The target was a 14.7 kDa bacterial ribonuclease H-like protein, possibly one domain of it: MTLTIHIDGAARGNPGPAAFAAVFLQDGQLLLEEKQFVGKTTNNVAEYLALLHALRRAAQMGARRLHIFSDSELLVRQMTGVYQVRDPKLRQLYEQAQELVRQFEEVRLTHVPRKQNRQADKLCNQALDEAERLGLTDHHPS

The starting binder was a 114-residue nanobody: QVQLVESGGGLVQVGGSLRLSCVVSGSLFNVLEVGWYRQAPGKRREMVADIDDDGDTKYAGSVKGRFTISRDNAKKTSYLQMNNVKPEDTGVYYCRLGGVNLYWGQGTQVTVSS

Folding the sequences together gives this model.
């Protein structure tokens, strides 16, 4: 089983309210869309949380080969070994992601422009809008 | 897979002290905020204290100056030090990792008696 996955992570502020999304396709057909508000964090952490979620979910679905698209150049270059991961927080996420990647027969990670990642971006914004409407982005009641 | 386990609850006398612990499995602990919440019977769950991944803290007004939240990233553990406890501090104490709809523990009971 081979899956195509589009991921996105976003924060409103850096740090700020953050969410991730993943869109799973097989042979061009939509299988699953997921989004999750995660609380306060940075853009780069949210992007790694999206990747970790996608890898874990794909394993649960029985996938053996993945092609993952991300509009985060930093994430893609770090995961493919082009950039060194110096931030200790990102390094812990990076190491988890690499461990999960080894459980698949093949994982390809490709950077795409944001305009080619619109559904994942839309899902992130929906999760953030919903969290704001429900008052979850201000969880410090007086 | 993330699991949160609270411990350290029990019976404490008015004016006494108690330390709660929340142990988190997995490595997401270091990149997310941790919160402590409490719920008395028949009442809403309320925020007690928060600590972000950089160590910045916030407290409910009712506990400020009496309670201290901390975190040990090496042990993936948050602590809530409860000093000078009052009867109104009685309730089930829950820890939370990340946003309020993300990860919760099962809670630990604190009972303040005279």
């Amino acid at each position: 089983m081979t899956l195509t996955i589009h991921i996105d992570g976003a924060a409103r502020g850096n740090p700020g309210p953050a969410a991730f999304a993943a869109v799973f396709l097989q042979d061009g057909q939509l299988l699953l869309e997921e989004k999750q508000f995660v609380g306060k964090t940075t853009n780069n952490v949210a992007e790694y949380l999206a990747l970790l979620h996608a890898l874990r979910r794909a394993a649960q679905m029985g996938a053996r080969r993945l092609h993952i698209f991300s509009d985060s150049e930093l994430l893609v270059r770090q995961m493919t070994g082009v950039y060194q991961v110096r931030d200790p927080k990102l390094r812990q996420l990076y190491e988890q992601a690499q461990e999960l990647v080894r459980q698949f027969e093949e994982v390809r990670l490709t950077h795409v422009p944001r305009k080619q990642n619109r559904q994942a971006d839309k899902l992130c914004n929906q999760a953030l809008d919903e969290a704001e409407r429900l008052g979850l982005t201000d969880h410090h009641p007086s | 897979q993330v699991q949160l386990v609270e411990s350290g609850g029990g019976l404490v006398q008015v004016g006494g002290s108690l330390r709660l612990s929340c142990v988190v499995s997995g490595s997401l602990f270091n990149v997310l905020e941790v919160g402590w919440y409490r719920q008395a019977p028949g009442k809403r769950r309320e925020m007690v204290a928060d600590i972000d991944d950089d160590g910045d803290t916030k407290y409910a007004g009712s506990v400020k100056g009496r309670f201290t939240i901390s975190r040990d990233n090496a042990k993936k553990t948050s602590y809530l030090q409860m000093n000078n406890v009052k009867p109104e501090d009685t309730g089930v104490y829950y820890c939370r990792l990340g946003g309020v709809n993300l990860y919760w523990g099962q809670g630990t009971q604190v009972t303040v008696s005279s």

The site on the target spanned a helical face (including V45, L49, L52, R56, K89, Q92, L93 and Q96), neighbouring strands (F20 and Q36 to T41) and the C-terminal tail (L136 and H139 to S142). Numbering runs sequentially along each chain, without an antibody scheme. All structures and effects on binding here were computed, not measured.

## Step 1: L28E

The binder's L28, in CDR1, had no assignable contacts, because the starting design could not be placed reliably on the target. With L28E, predicted affinity was far higher, and the variant became the current lead. E28 lay against the target's L49 and L52 and formed a salt bridge with R56. Glutamate probably suited this spot because its methylenes can cover leucines while its charged tip reaches the arginine.

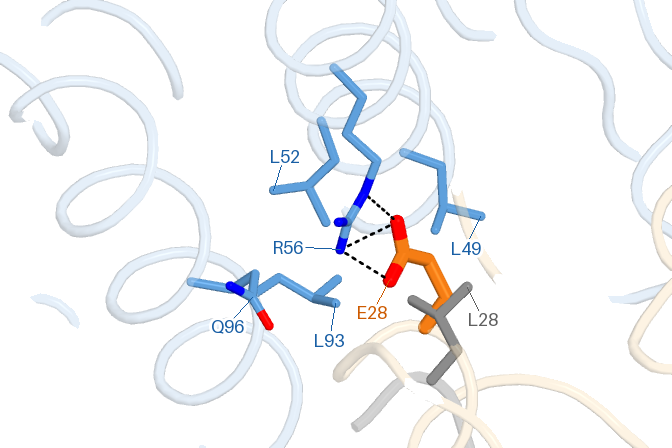
L28E near the target's L49, L52 and R56, with the old side chain gray, the new one orange and target residues blue. Each close-up shows one of several predicted models, with close polar atoms joined by dashes; only those that persist from model to model count as bonds in the text.

## Step 2: L102Y

In CDR3, L102 rested on the target's F20, Q36 and V38. L102Y ranked far worse and was dropped. No convincing binding mode remained, so there were no new contacts to explain why this design tolerated the ring so poorly.

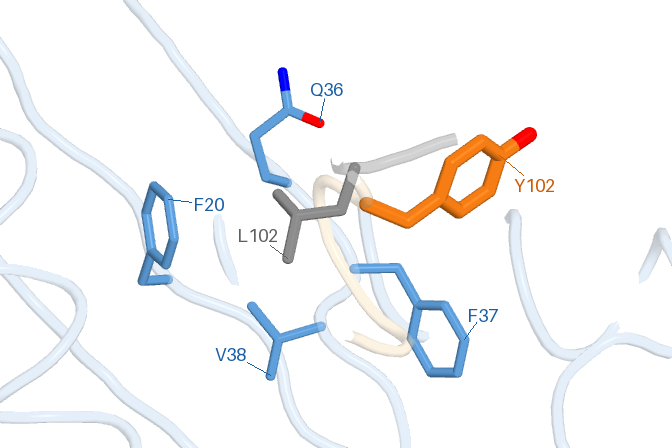
L102Y overlaid on the lead's pose, near target F20, Q36 and V38.

## Step 3: G99K

G99, also in CDR3, made a backbone-to-backbone hydrogen bond with the target's V38. G99K was predicted to weaken binding greatly, and the lead stood. The complex became uncertain. Glycine allows backbone angles that other residues resist, which may have helped the loop meet the strand.

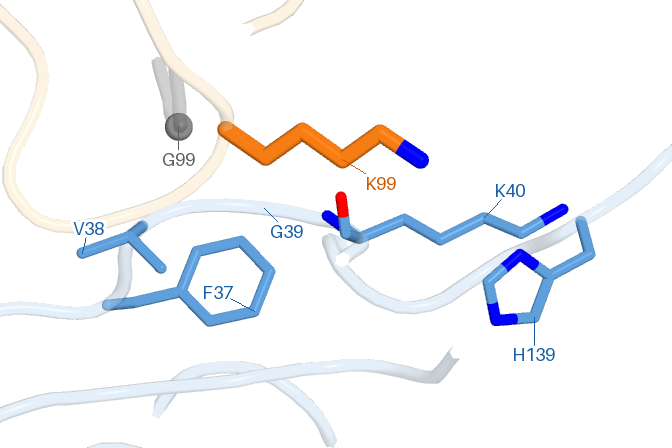
G99K overlaid on the lead's pose, beside target F37, V38 and G39.

## Step 4: L102W

L102W put the largest aromatic residue where leucine touched the target's F20, Q36 and V38. By the model, this variant was far less likely to bind, and it was discarded. It had no dependable placement; the indole may have fitted this patch poorly.

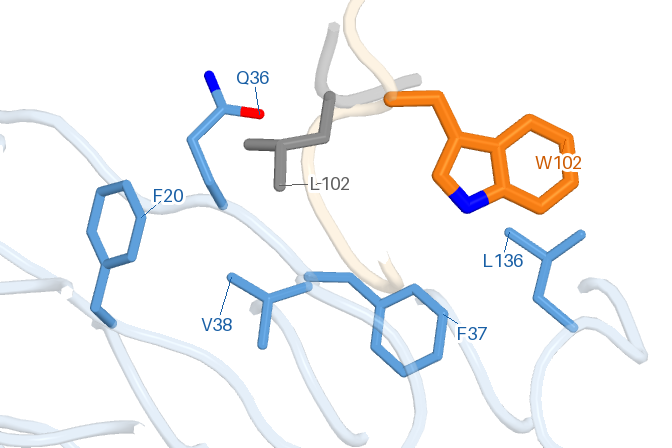
L102W overlaid on the lead's pose, near target F20, Q36 and V38.

## Step 5: G99P

G99P replaced the glycine that bonded to the backbone of the target's V38. The swap was predicted to be strongly deleterious and was not kept. The model again settled on no pose. Proline restricts the backbone and lacks an amide hydrogen, either of which could upset pairing with a strand.

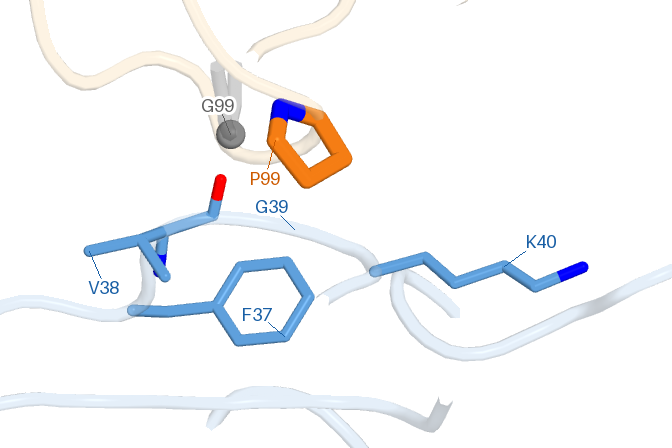
G99P overlaid on the lead's pose, beside target V38 and G39.

## Step 6: N101T

N101 in CDR3 only grazed the target's Q36. N101T ranked far worse, leaving the lead unchanged. The binding mode became unreliable, which so faint a contact does not explain. Threonine's branched side chain may have altered the loop's shape.

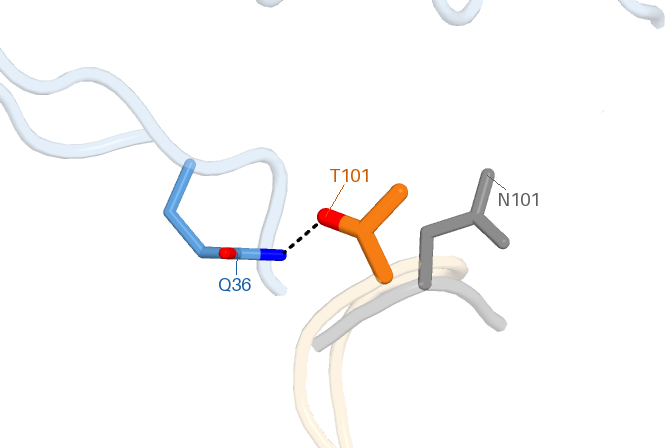
N101T next to target Q36.

## Step 7: E28Y + D54Q

E28 touched the target's L49 and L52 and paired with R56, while D54 in CDR2 paired with K89. Predicted affinity was far lower for E28Y + D54Q, and both swaps were rejected. No trustworthy complex emerged. Removing two salt bridges was a plausible cause, though their shares could not be separated.

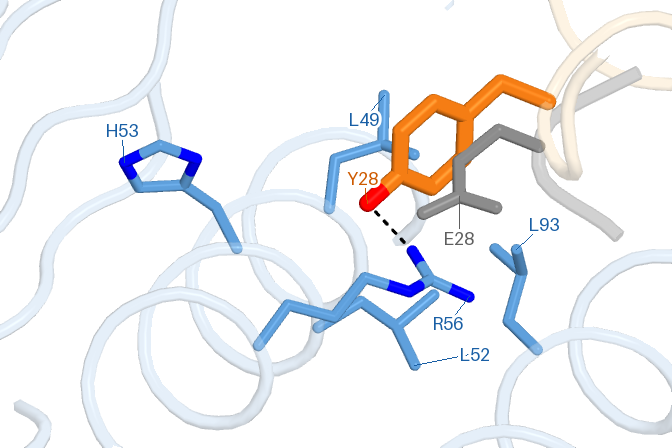
E28Y near target L49, L52 and R56.

## Step 8: S27Y

S27 in CDR1 touched the target's Q92 and hydrogen-bonded to Q96 through both side chain and backbone. S27Y was predicted to strengthen binding and became the current lead. Y27 kept the backbone bond and lay across both glutamines, while the binder's N30 stopped packing against Q92. The broader contact may have helped, although that alone did not show that the ring was needed.

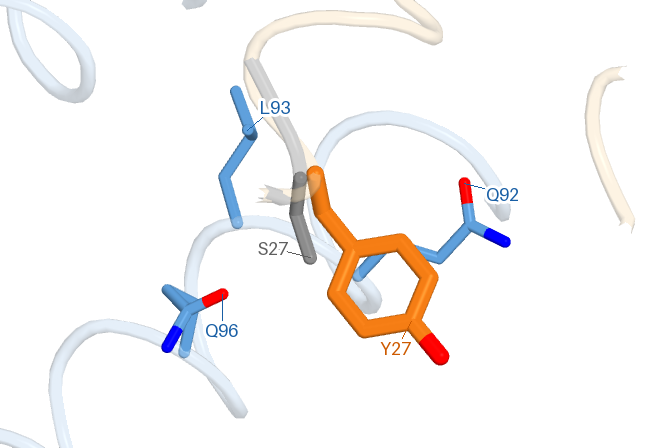
S27Y beside target Q92 and Q96.

## Step 9: E28S + L102V

E28S + L102V shortened two side chains, one reaching the target's L49, L52 and R56, the other F20, Q36 and V38. The model judged the pair far less likely to bind, so neither was retained. The nanobody lost its defined placement, perhaps because both patches were left less well covered.

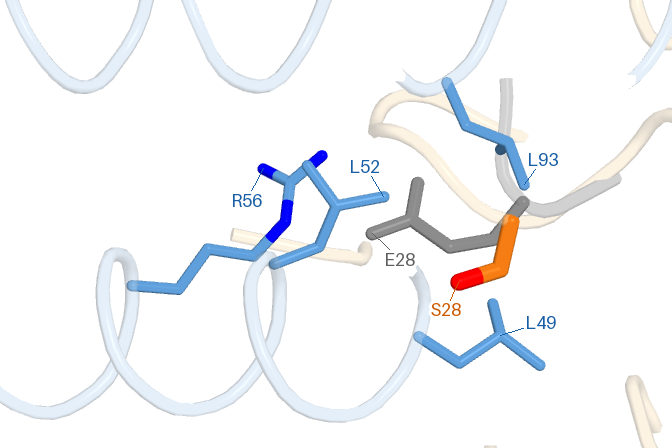
E28S overlaid on the lead's pose, near target L49, L52 and R56.

## Step 10: D50V + L102Y

D50 in CDR2 had no persistent contact with the target, and L102 still sat on F20, Q36 and V38. D50V + L102Y ranked better and was carried forward. Y102 covered the same residues, and V50 made no lasting contact either. The binder's D53 and N101 gained backbone hydrogen bonds to K89 and Q36 respectively, while its V2 left R56.

Tyrosine had fared very differently in step 2, but both Y27 and V50 had been added since. Its effect therefore appeared to depend on context, and neither swap could take sole credit.

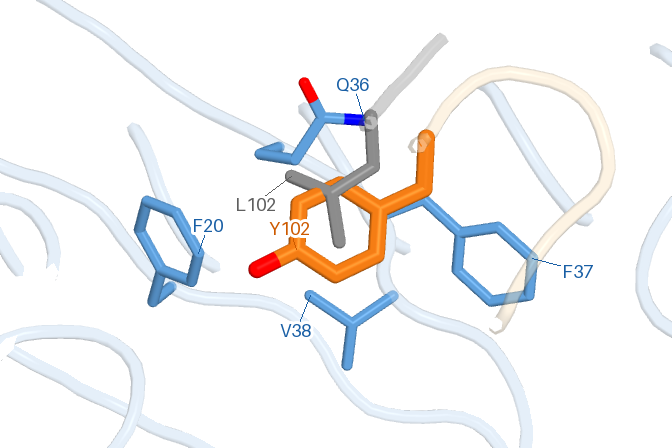
L102Y against target F20, Q36 and V38.

## Step 11: V31W

V31 in CDR1 nestled among the target's V45, K89 and L93. V31W was predicted to be highly deleterious and was set aside. No clear pose survived, suggesting that a recess suited to a compact hydrophobic residue could not take tryptophan.

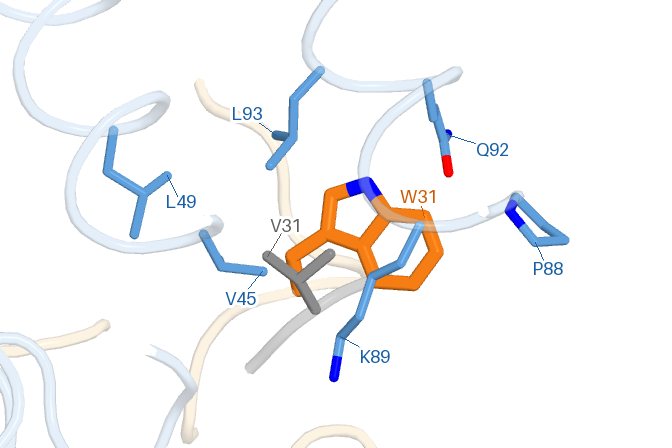
V31W among target V45, K89 and L93.

## Step 12: V100P

V100 in CDR3 leaned on L136 in the target's tail. With V100P, predicted affinity was higher, making this the current lead. P100 kept L136 and also reached P141. Its ring probably added nonpolar contact and may have stiffened the loop in a useful shape.

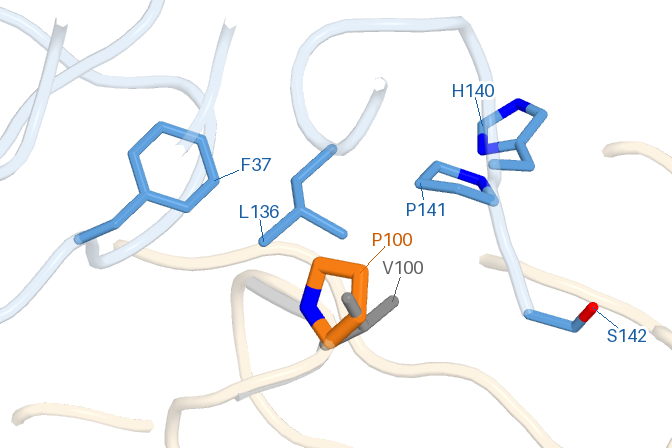
V100P near target L136 and P141.

## Step 13: N30R + V31T

In CDR1, N30 hydrogen-bonded to the target's Q92, and V31 touched V45, K89 and L93. N30R + V31T ranked far worse and was not adopted. The nanobody took a different pose, in which R30 had no stable partner and T31 touched G81 and Q84, bonding to the G81 backbone. Either a positive charge near K89 or a hydroxyl in the hydrophobic recess could have disfavoured the earlier arrangement.

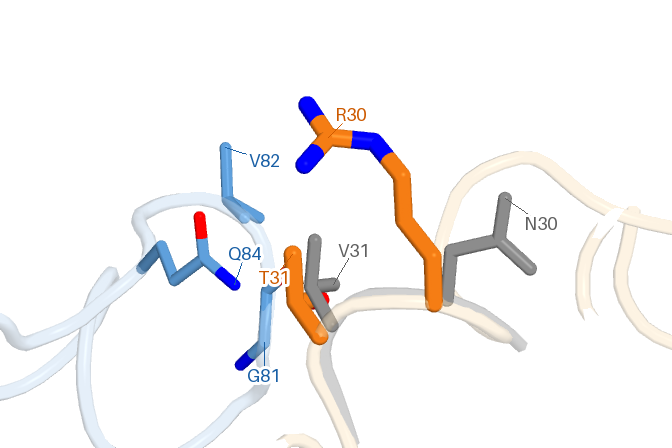
N30R + V31T with the lead overlaid on the variant's pose, near target G81, V82 and Q84.

## Step 14: G99W

G99W added an indole to the position paired with the backbone of the target's V38. It was predicted to weaken binding, so glycine stayed. W99 nevertheless bonded to the backbones of V38, G39 and L136 and packed against L136 and P141. The binder's V2 and L32 gained contacts with R56 and V38, but D53 and N101 lost their backbone bonds. A large residue could thus fit here, seemingly at the cost of shifting other parts of the interface.

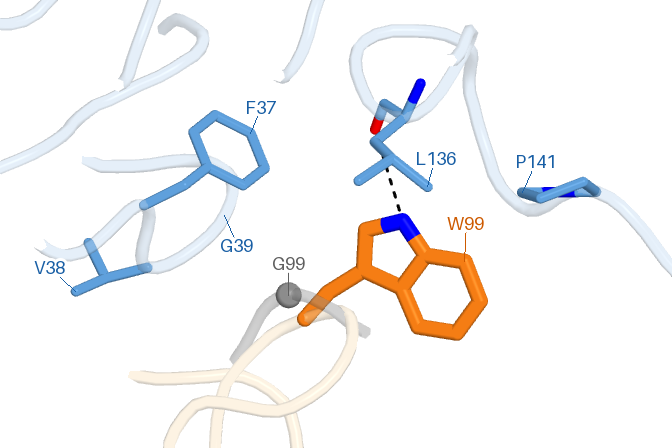
G99W near target V38, G39, L136 and P141.

## Step 15: D53Q

D53 in CDR2 engaged the target's K89 through packing, a backbone hydrogen bond and a salt bridge. D53Q was predicted to be neutral, and the lead was retained. Q53 bonded instead to the K40 backbone. The binder's D54 lost its bridge to K89 and its K58 left H140, while E28 gained a hydrogen bond to Q96 and V31 a backbone bond to T41. The gains apparently offset the losses.

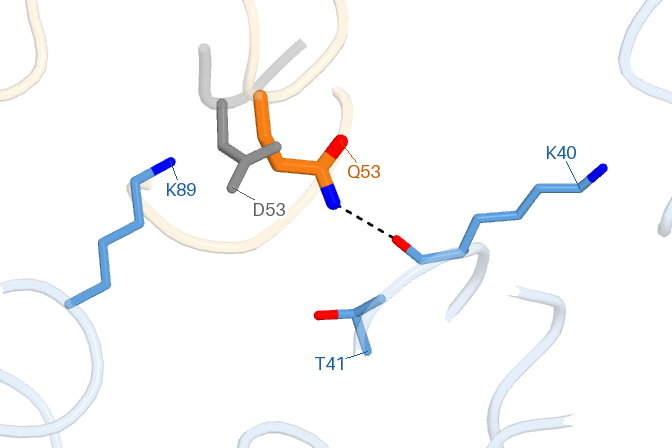
D53Q near target K40, T41 and K89.

## Step 16: Y27G

Y27 lay over the target's Q92 and Q96, with a backbone hydrogen bond to Q96. Y27G ranked about the same, and tyrosine was kept. G27 preserved that bond, though the binder's D53 lost its backbone bond to K89. The ring thus seemed dispensable in this design, and the contacts left the gain in step 8 unexplained.

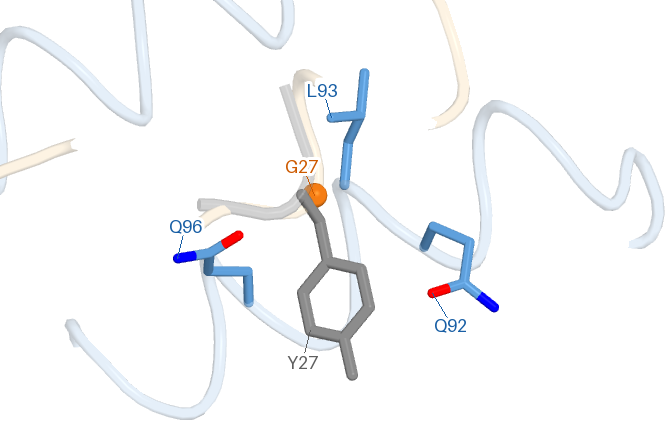
Y27G beside target Q92 and Q96.

## The resulting design

The best design was the lead from step 12, carrying S27Y + L28E + D50V + V100P + L102Y. It ranked far better than the start and had a confidently predicted interface.

Its sequence was: QVQLVESGGGLVQVGGSLRLSCVVSGYEFNVLEVGWYRQAPGKRREMVAVIDDDGDTKYAGSVKGRFTISRDNAKKTSYLQMNNVKPEDTGVYYCRLGGPNYYWGQGTQVTVSS

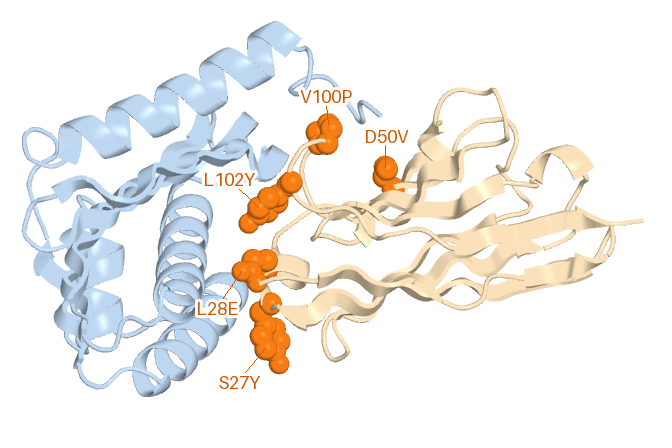
The final complex, with the target pale blue, the binder pale orange and side chains that differ from the start as orange spheres.

## What the predictions favoured

On the helical face, the predictions favoured glutamate at binder position 28, covering the target's L49 and L52 and pairing with R56. They also favoured a compact hydrophobic residue at 31, against V45, K89 and L93. The binder's L32 added contact with L49, and N30 bonded to Q92. Position 27 accepted tyrosine or glycine, both bonding to Q96 through the backbone. D53 and D54 paired with K89, although those bridges proved replaceable.

Along the strand and tail, the preferred CDR3 had glycine at 99 to pair with V38, proline at 100 against L136 and P141, and asparagine at 101 beside Q36. Position 102 covered F20, Q36 and V38 with leucine or, alongside Y27 and V50, tyrosine. In the final model, the binder's E33, V50 and K58 met H140, and R96 bonded to the P141 backbone.

The predictions argued against tryptophan at 31 or 102, threonine at 101, and every replacement tried for G99. They also disfavoured N30R + V31T and both double swaps that removed E28. Extra contacts at one position were useful only when the design as a whole ranked better.